# Designing a helical minibinder against a response regulator

How does a small protein cover an oily patch while accommodating the polar and charged groups around it? The target, a response regulator from Methanosarcinales (possibly one domain of it), offers a site where leucine, valine, proline and tyrosine lie beside lysine, glutamine and asparagine. All structures and binding effects here are computed and would need confirmation by experiment.

Target sequence: MKVLVIEDNPQNMKLIGYVLKKYGHEVIEASGGLEGVKKAINLQPELILMDIQLPDIDGLEATRRIRKTMLNIPIIAITSYAMAGDREKVIAAGCNGYFEKPINPLAIMKDIEKVIQGRKP

Starting binder, 90 residues: NHEEEEEEKRLIRIFIRFILFFSSEIAEAGKKLGKKDAEKVFEEAAKKMLKEYKKVMKKDISKSAKKDLKELYEFGVDFLKDQAEEAMSQ

Predicted complex (target, then binder):
């Protein structure tokens, strides 16, 4: 599966990339929201992992921009805030699910499968 | 039951933070100090992770949590080794 990972933290990117590649996926990297939006549109990934905290625009804004042209692509948010208000904001922006930091490498593929199968976390 | 699950989640988060911390240390060592130093940082990370793993496995936690921590420990060692090898190839 072609997966776009939008993440500015190099260690998080390395961790996520290692897991995805181990499961046989192609990884497209973006280190910012604007780069992420451009790559989503141009490269048409099958899944997006979107860090909400990005250096240029936040991931919710990036998600809204992507959703203007890509309604059905699964987008999973990655956030440091697992509060009730944060979940509502994530879904309202157009994400299909979310998981919290620190990113659990054992849970990445399970969480992806839940979102793709339409199961809620 | 919920208190036990929250404690087990905290232990898992701590271990993930160890992995990320040492990934950062390996990257810095490879960049600034050289290939031998990235390997030494990995060897120290592996020793510290084993020590922490053994400490946590002595705790009164569920069998499921122990299985998750074992898998996370094994993943962490393999991941950090890969990061050290990547740093040495640069």
């Amino acid at each position: 599966m072609k997966v776009l990972v939008i993440e500015d933290n190099p260690q998080n990117m390395k961790l996520i990339g290692y897991v995805l590649k181990k499961y046989g996926h192609e990884v497209i990297e973006a280190s910012g929201g604007l780069e992420g939006v451009k790559k989503a549109i141009n490269l048409q990934p099958e899944l997006i992992l979107m860090d909400i905290q990005l250096p240029d625009i936040d991931g919710l804004e990036a998600t809204r921009r992507i959703r203007k042209t890509m309604l059905n692509i699964p987008i999973i948010a990655i956030t440091s805030y697992a509060m009730a208000g944060d979940r509502e904001k994530v879904i309202a922006a157009g994400c299909n699910g979310y998981f919290e930091k620190p990113i659990n490498p054992l849970a990445i593929m399970k969480d992806i499968e839940k979102v793709i199968q339409g199961r809620k976390p | 039951n919920h208190e036990e699950e929250e404690e087990e989640k905290r232990l898992i988060r701590i271990f993930i933070r160890f992995i990320l911390f040492f990934s950062s240390e390996i990257a810095e060592a490879g960049k600034k100090l050289g290939k031998k130093d990235a390997e030494k940082v990995f060897e120290e990370a592996a020793k510290k992770m084993l020590k922490e793993y053994k400490k946590v496995m002595k705790k009164d936690i569920s069998k499921s949590a122990k299985k998750d921590l074992k898998e996370l420990y094994e993943f962490g060692v393999d991941f950090l080794k890969d990061q050290a090898e990547e740093a040495m190839s640069q």

Binder helix 1 lays I16 against target residues 102 to 105 and L20 against target Q11 and L15. Helix 3 presents L72, F75 and F79. Every edit is to the binder, and each variant is built on and compared with the running best, initially this starting design.

## The face of helix 3

What does A27D/L72W/Q83A do? Binder A27 grazes target Q11 and K14, L72 rests on target P105 and L106, and Q83 lies against target K14. Predicted affinity falls sharply. W72 also reaches target N104, but binder I16 loses target I103 and A83 hardly reaches the lysine. The bulky indole may disturb the fit nearby.

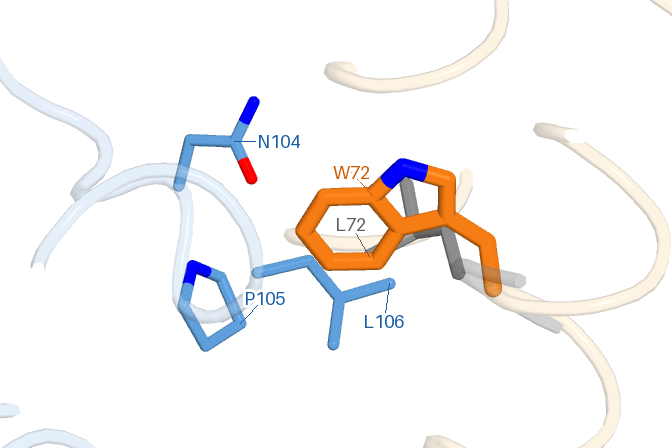
L72W beside target N104, P105 and L106, with the old side chain gray, the new one orange and target residues blue. Only one of the repeated predictions is pictured each time, with dashes for its possible hydrogen bonds; the text goes by what most predictions agree on, which may be fewer bonds.

How does R13E/F79Y/D82S fare? Binder R13 touches target P102, F79 covers target K14, L15 and Y18, and D82 meets that same tyrosine. The variant is predicted to bind far worse. No reliable bound arrangement emerges, so contacts cannot show which edit matters.

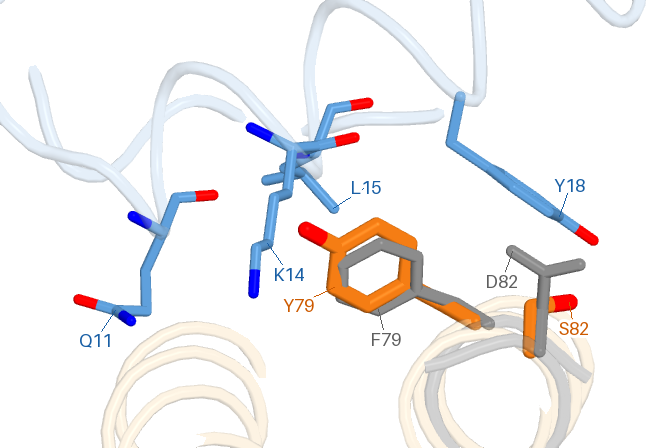
F79Y and D82S laid onto the earlier pose, with target Q11, K14, L15 and Y18.

What about I16T/F75Y/Q83Y? Binder I16 spans target residues 102 to 105, F75 sits among target L15, Y18, V19 and P105, and Q83 meets target K14. Predicted affinity decreases greatly, and the model cannot place the binder with confidence. Two hydroxyls arriving at oily positions may be costly to bury.

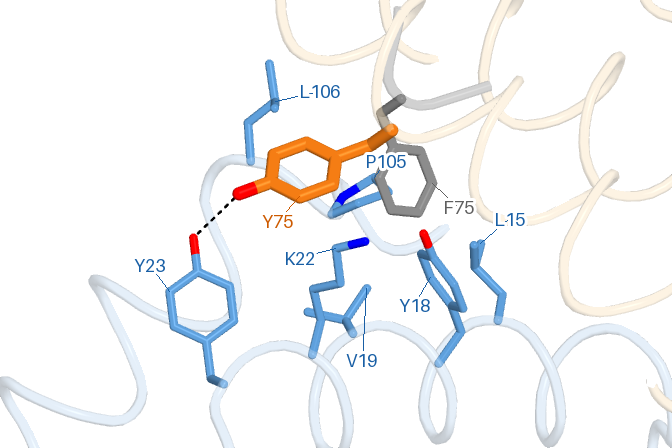
F75Y with target L15, Y18, V19, K22, Y23, P105 and L106.

## The polar rim

What follows from N1S/S24G/D68E? Binder N1 has no lasting contact, S24 lies against target Q11, and D68 brushes target L106. Predicted affinity rises, and this becomes the running best. E68 hydrogen-bonds to target N104, plausibly thanks to its extra methylene, and binder D82 gains a hydrogen bond to target Y18. G24 only skims the glutamine, while S1 stays free.

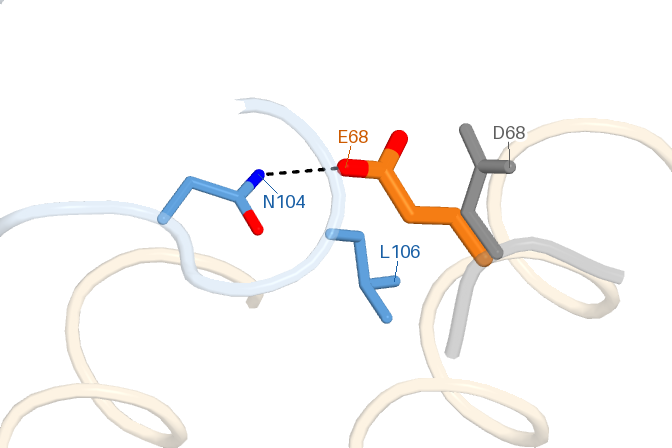
D68E near target N104 and L106.

How does S23T/G24H/D82M compare? Binder S23 and G24 border target Q11, while D82 hydrogen-bonds to target Y18. Predicted affinity is essentially unchanged, so the running best stays. H24 hydrogen-bonds to target Q11 and T23 adds contact with target K14, but M82 keeps only packing against the tyrosine. Gains and losses may cancel.

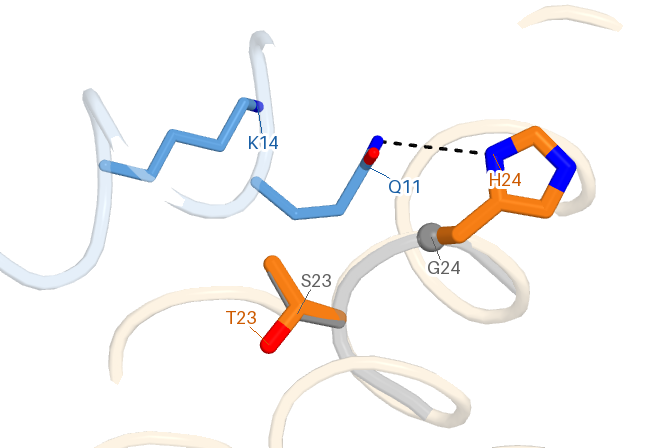
S23T and G24H beside target Q11 and K14.

## Around the two phenylalanines

What happens with G24D/A27N/F75W? Binder G24 and A27 skim target Q11, and F75 contacts target L15, Y18, V19 and P105. These edits are expected to reduce affinity. W75 keeps those partners and adds target L106, D24 packs against target Q11, and N27 hydrogen-bonds to target K14. The added contacts leave the decline unexplained.

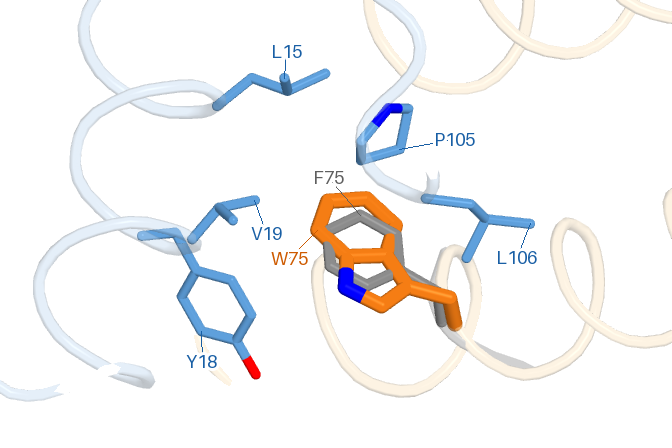
F75W among target L15, Y18, V19, P105 and L106.

And L20I/E71N/F75Y? Binder L20 touches target Q11 and L15, E71 grazes target L106, and F75 occupies its oily patch. Predicted affinity falls steeply. I20 and N71 keep their predecessors' contacts, but Y75 loses target L15 and V19 while gaining L106. Its hydroxyl may push the ring out of place.

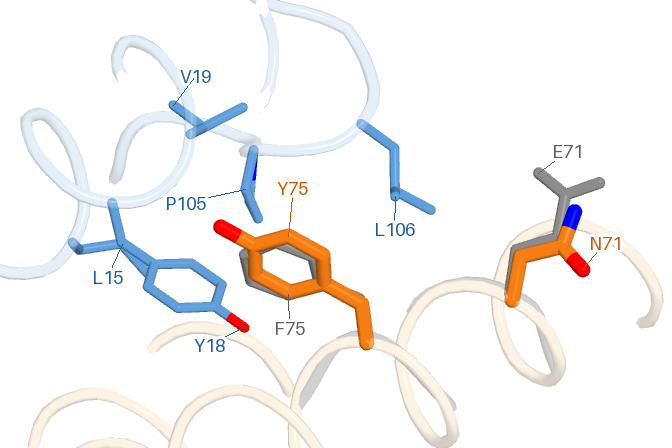
F75Y and E71N with target L15, Y18, V19, P105 and L106.

What is the effect of E68K/L72M/F79W? Binder E68 bonds to target N104, L72 covers target P105 and L106, and F79 meets target K14, L15 and Y18. The design is predicted to bind worse. M72 and W79 retain those partners, but K68 loses its hold and binder D82 leaves target Y18. These losses may outweigh a new salt bridge from binder R13 to target E100.

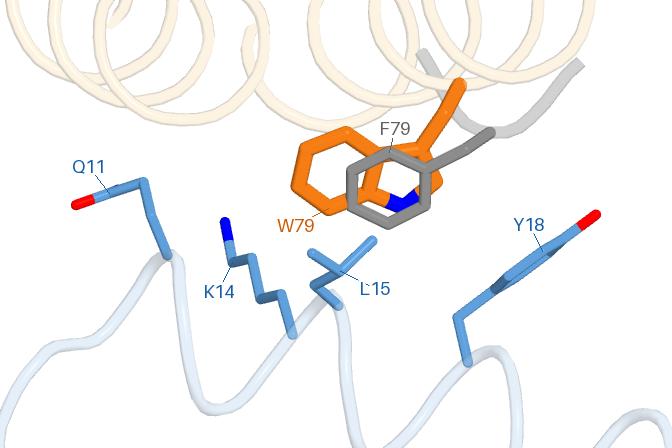
F79W beside target Q11, K14, L15 and Y18.

## Helix 1 and its neighbors

Where does R13H/S23R/L72Y lead? Binder R13 rests on target P102, S23 on target Q11, and L72 on target P105 and L106. A large decrease in predicted affinity follows. The binder docks differently: H13 hydrogen-bonds to target Y23, R23 to target N12, and Y72 moves to target Y18 and K22. The original arrangement may not accommodate these side chains.

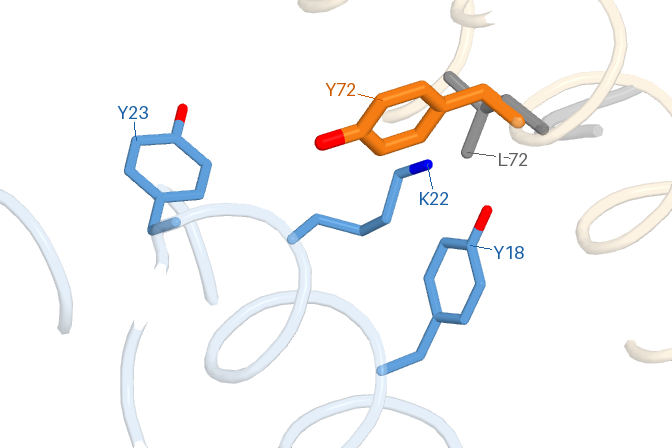
L72Y with target Y18, K22 and Y23, the old binder laid onto the new pose.

What does R13K/F79W/D82T bring? Binder R13 contacts target P102, while F79 and D82 share target Y18. Predicted affinity falls. K13 adds a salt bridge to target E100, but T82 has no stable partner and binder Q83 loses target K14. Both W79 variants lose the contact between position 82 and the tyrosine, hinting that the larger ring crowds this area.

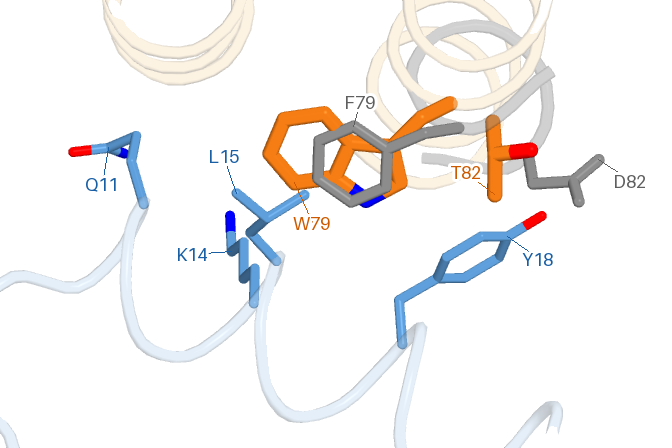
F79W and D82T near target Q11, K14, L15 and Y18.

How does I12F/S23H/E71M perform? Binder I12 and E71 lightly touch target N104 and L106 respectively, and S23 meets target Q11. It is predicted to bind much worse. F12 and M71 remain peripheral, while H23 and binder E86 gain target K14. Binder E68 loses its hydrogen bond to target N104, which may explain part of the drop.

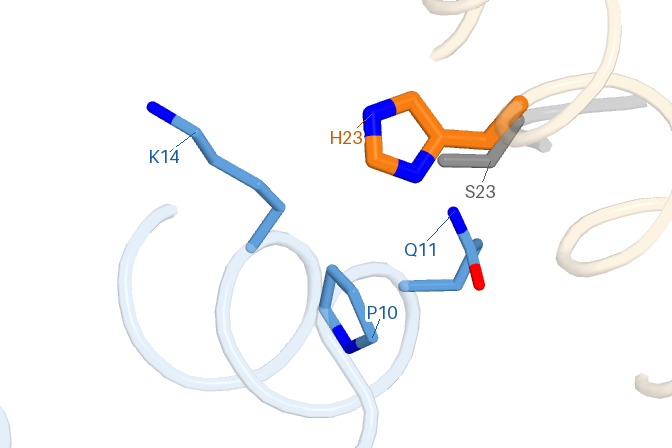
S23H beside target P10, Q11 and K14.

## The center of the patch

What comes of S23D/F75E/F79V? Binder S23 borders target Q11, and the two phenylalanines together cover target L15 and Y18. This set is expected to reduce affinity severely. The model finds no dependable complex. Putting a charge at 75 and shrinking 79 probably removes much of the hydrophobic contact.

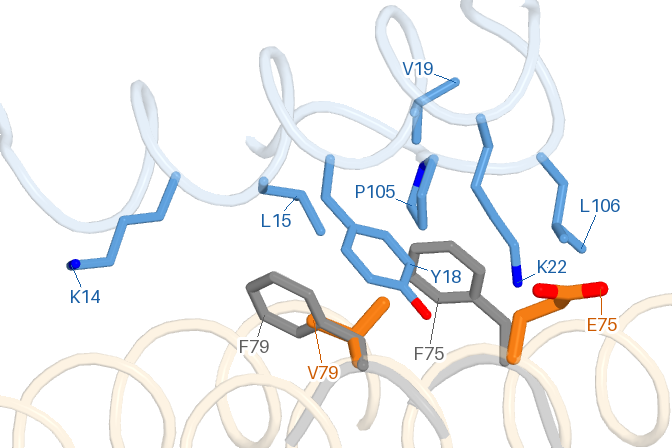
F75E and F79V laid onto the earlier pose, with target K14, L15, Y18, V19, K22, P105 and L106.

What about L20E/E68M/D78Q? Binder L20 packs against target Q11 and L15, E68 bonds to target N104, and D78 grazes target Y18. Predicted affinity decreases markedly. E20 loses target L15, M68 trades the hydrogen bond for contact with target L106, and Q78 stays marginal. A carboxylate is probably a poor neighbor for the target's leucine.

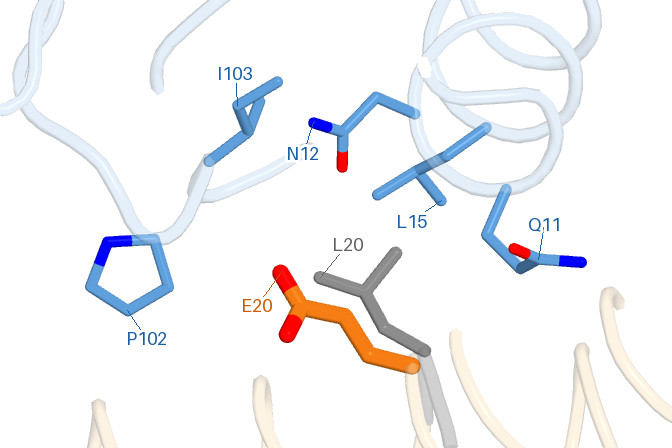
L20E with target Q11, N12, L15, P102 and I103.

How does R17E/F75Q/D78S turn out? Binder R17 lies on target P102, F75 reaches target L15 and V19, and D78 skims target Y18. The prediction is for far worse binding. Q75 makes only glancing contacts and E17 loosens from the proline. S78 hydrogen-bonds to target Y18, apparently too little to replace the lost packing.

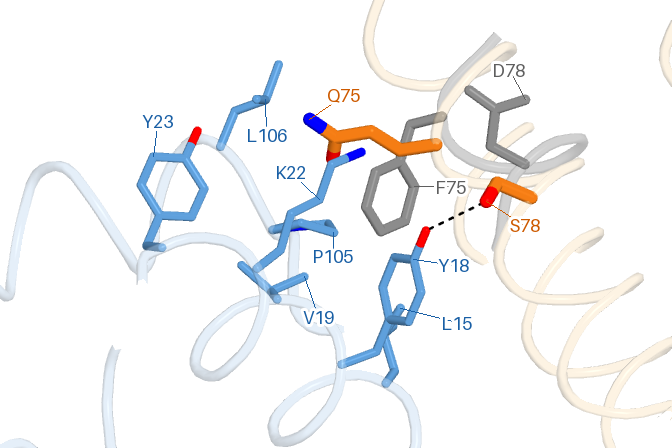
F75Q and D78S with target L15, Y18, V19, K22, Y23, P105 and L106.

## Along the target's K14, Y18 and K22

What does I12T/F79K/Q83M do? Binder I12 brushes target N104, while F79 and Q83 both lie against target K14. Predicted affinity falls a long way, with no trustworthy placement of the binder. K79 would remove an aromatic surface and put a positive charge beside the target's lysine, both plausible costs.

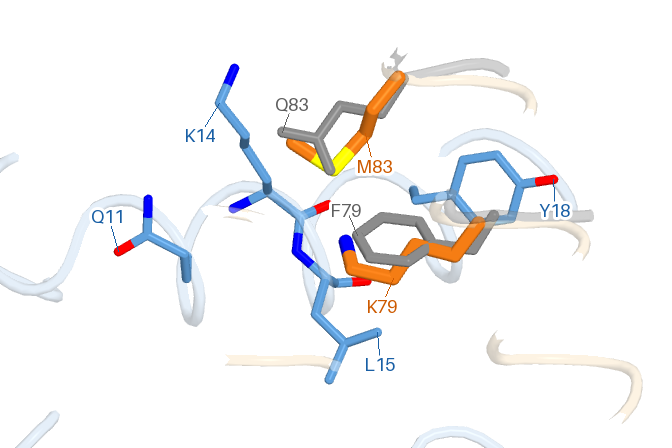
F79K and Q83M laid onto the earlier pose, with target Q11, K14, L15 and Y18.

What happens with S23Y/D78F/D82S? Binder S23 touches target Q11, D78 grazes target Y18, and D82 hydrogen-bonds to it. The variant is predicted to bind worse. Y23 of the binder adds target K14, but F78 hardly engages the tyrosine and S82 loses the bond. An exposed phenyl ring may offer little in return.

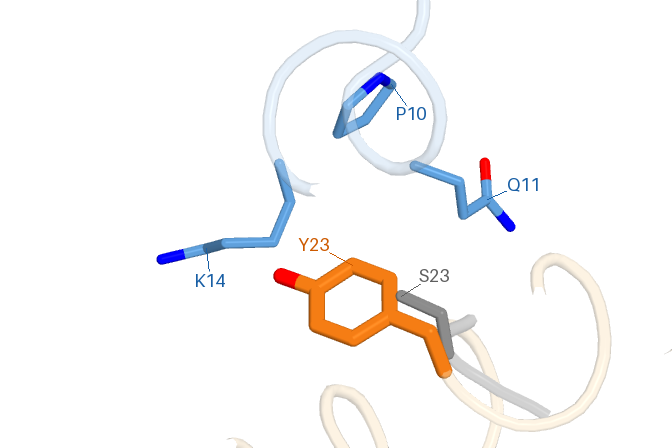
S23Y beside target P10, Q11 and K14.

How does A27M/D78E/Q83T fare? Binder A27 skims target Q11, D78 skims target Y18, and Q83 rests on target K14. Predicted affinity increases, making this the running best. M27 packs against target Q11 and K14, T83 keeps the lysine contact, and E78 forms a salt bridge with target K22. Longer side chains at 27 and 78 probably close gaps at the rim. Binder E86 also pairs with target K14, though it does so in several poorer variants too.

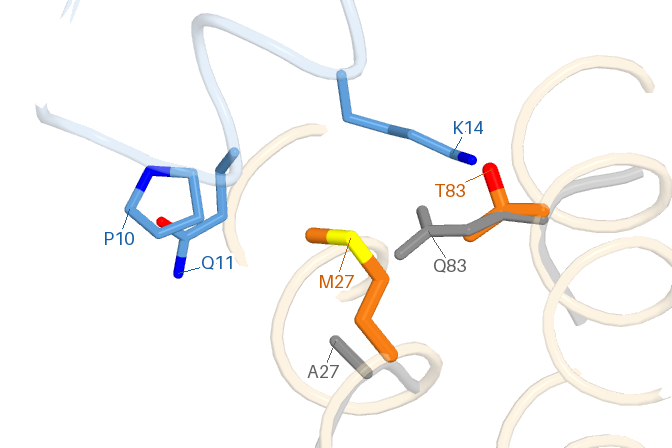
A27M and Q83T with target P10, Q11 and K14.

## What this target wants

The best design overall carries N1S/S24G/A27M/D68E/D78E/Q83T. It has a confidently modelled interface and is predicted to bind better than the start.

Final binder: SHEEEEEEKRLIRIFIRFILFFSGEIMEAGKKLGKKDAEKVFEEAAKKMLKEYKKVMKKDISKSAKKELKELYEFGVEFLKDTAEEAMSQ

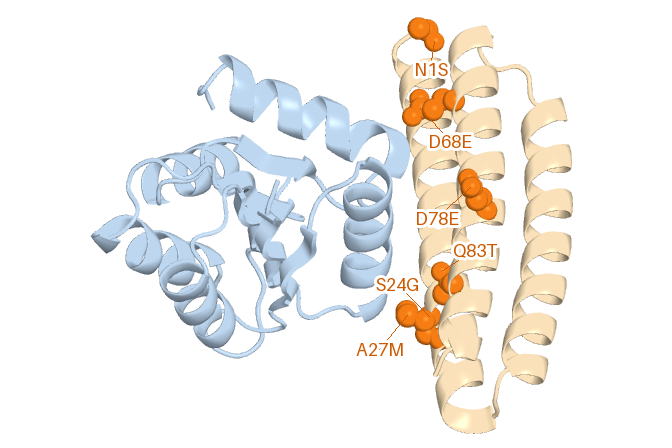
The final complex, target pale blue and binder pale orange, with side chains that differ from the start as orange spheres.

Edits always came in groups, so preferences at single positions are inferences. The predictions favor keeping a hydrophobic center: binder I16, L20, L72, F75 and F79 over target L15, Y18, V19 and residues 102 to 106. Every variant that alters one of these five is predicted to bind worse, so avoid charges, hydroxyls and larger rings there.

At the rim, the predictions favor side chains with enough reach: binder E68 for target N104, E78 for target K22, and M27 for target Q11 and K14. Keep binder R13 and R17 against target P102, and D82 near target Y18, although methionine at 82 may be tolerated. Extra peripheral contacts do not appear to make up for a disturbed center.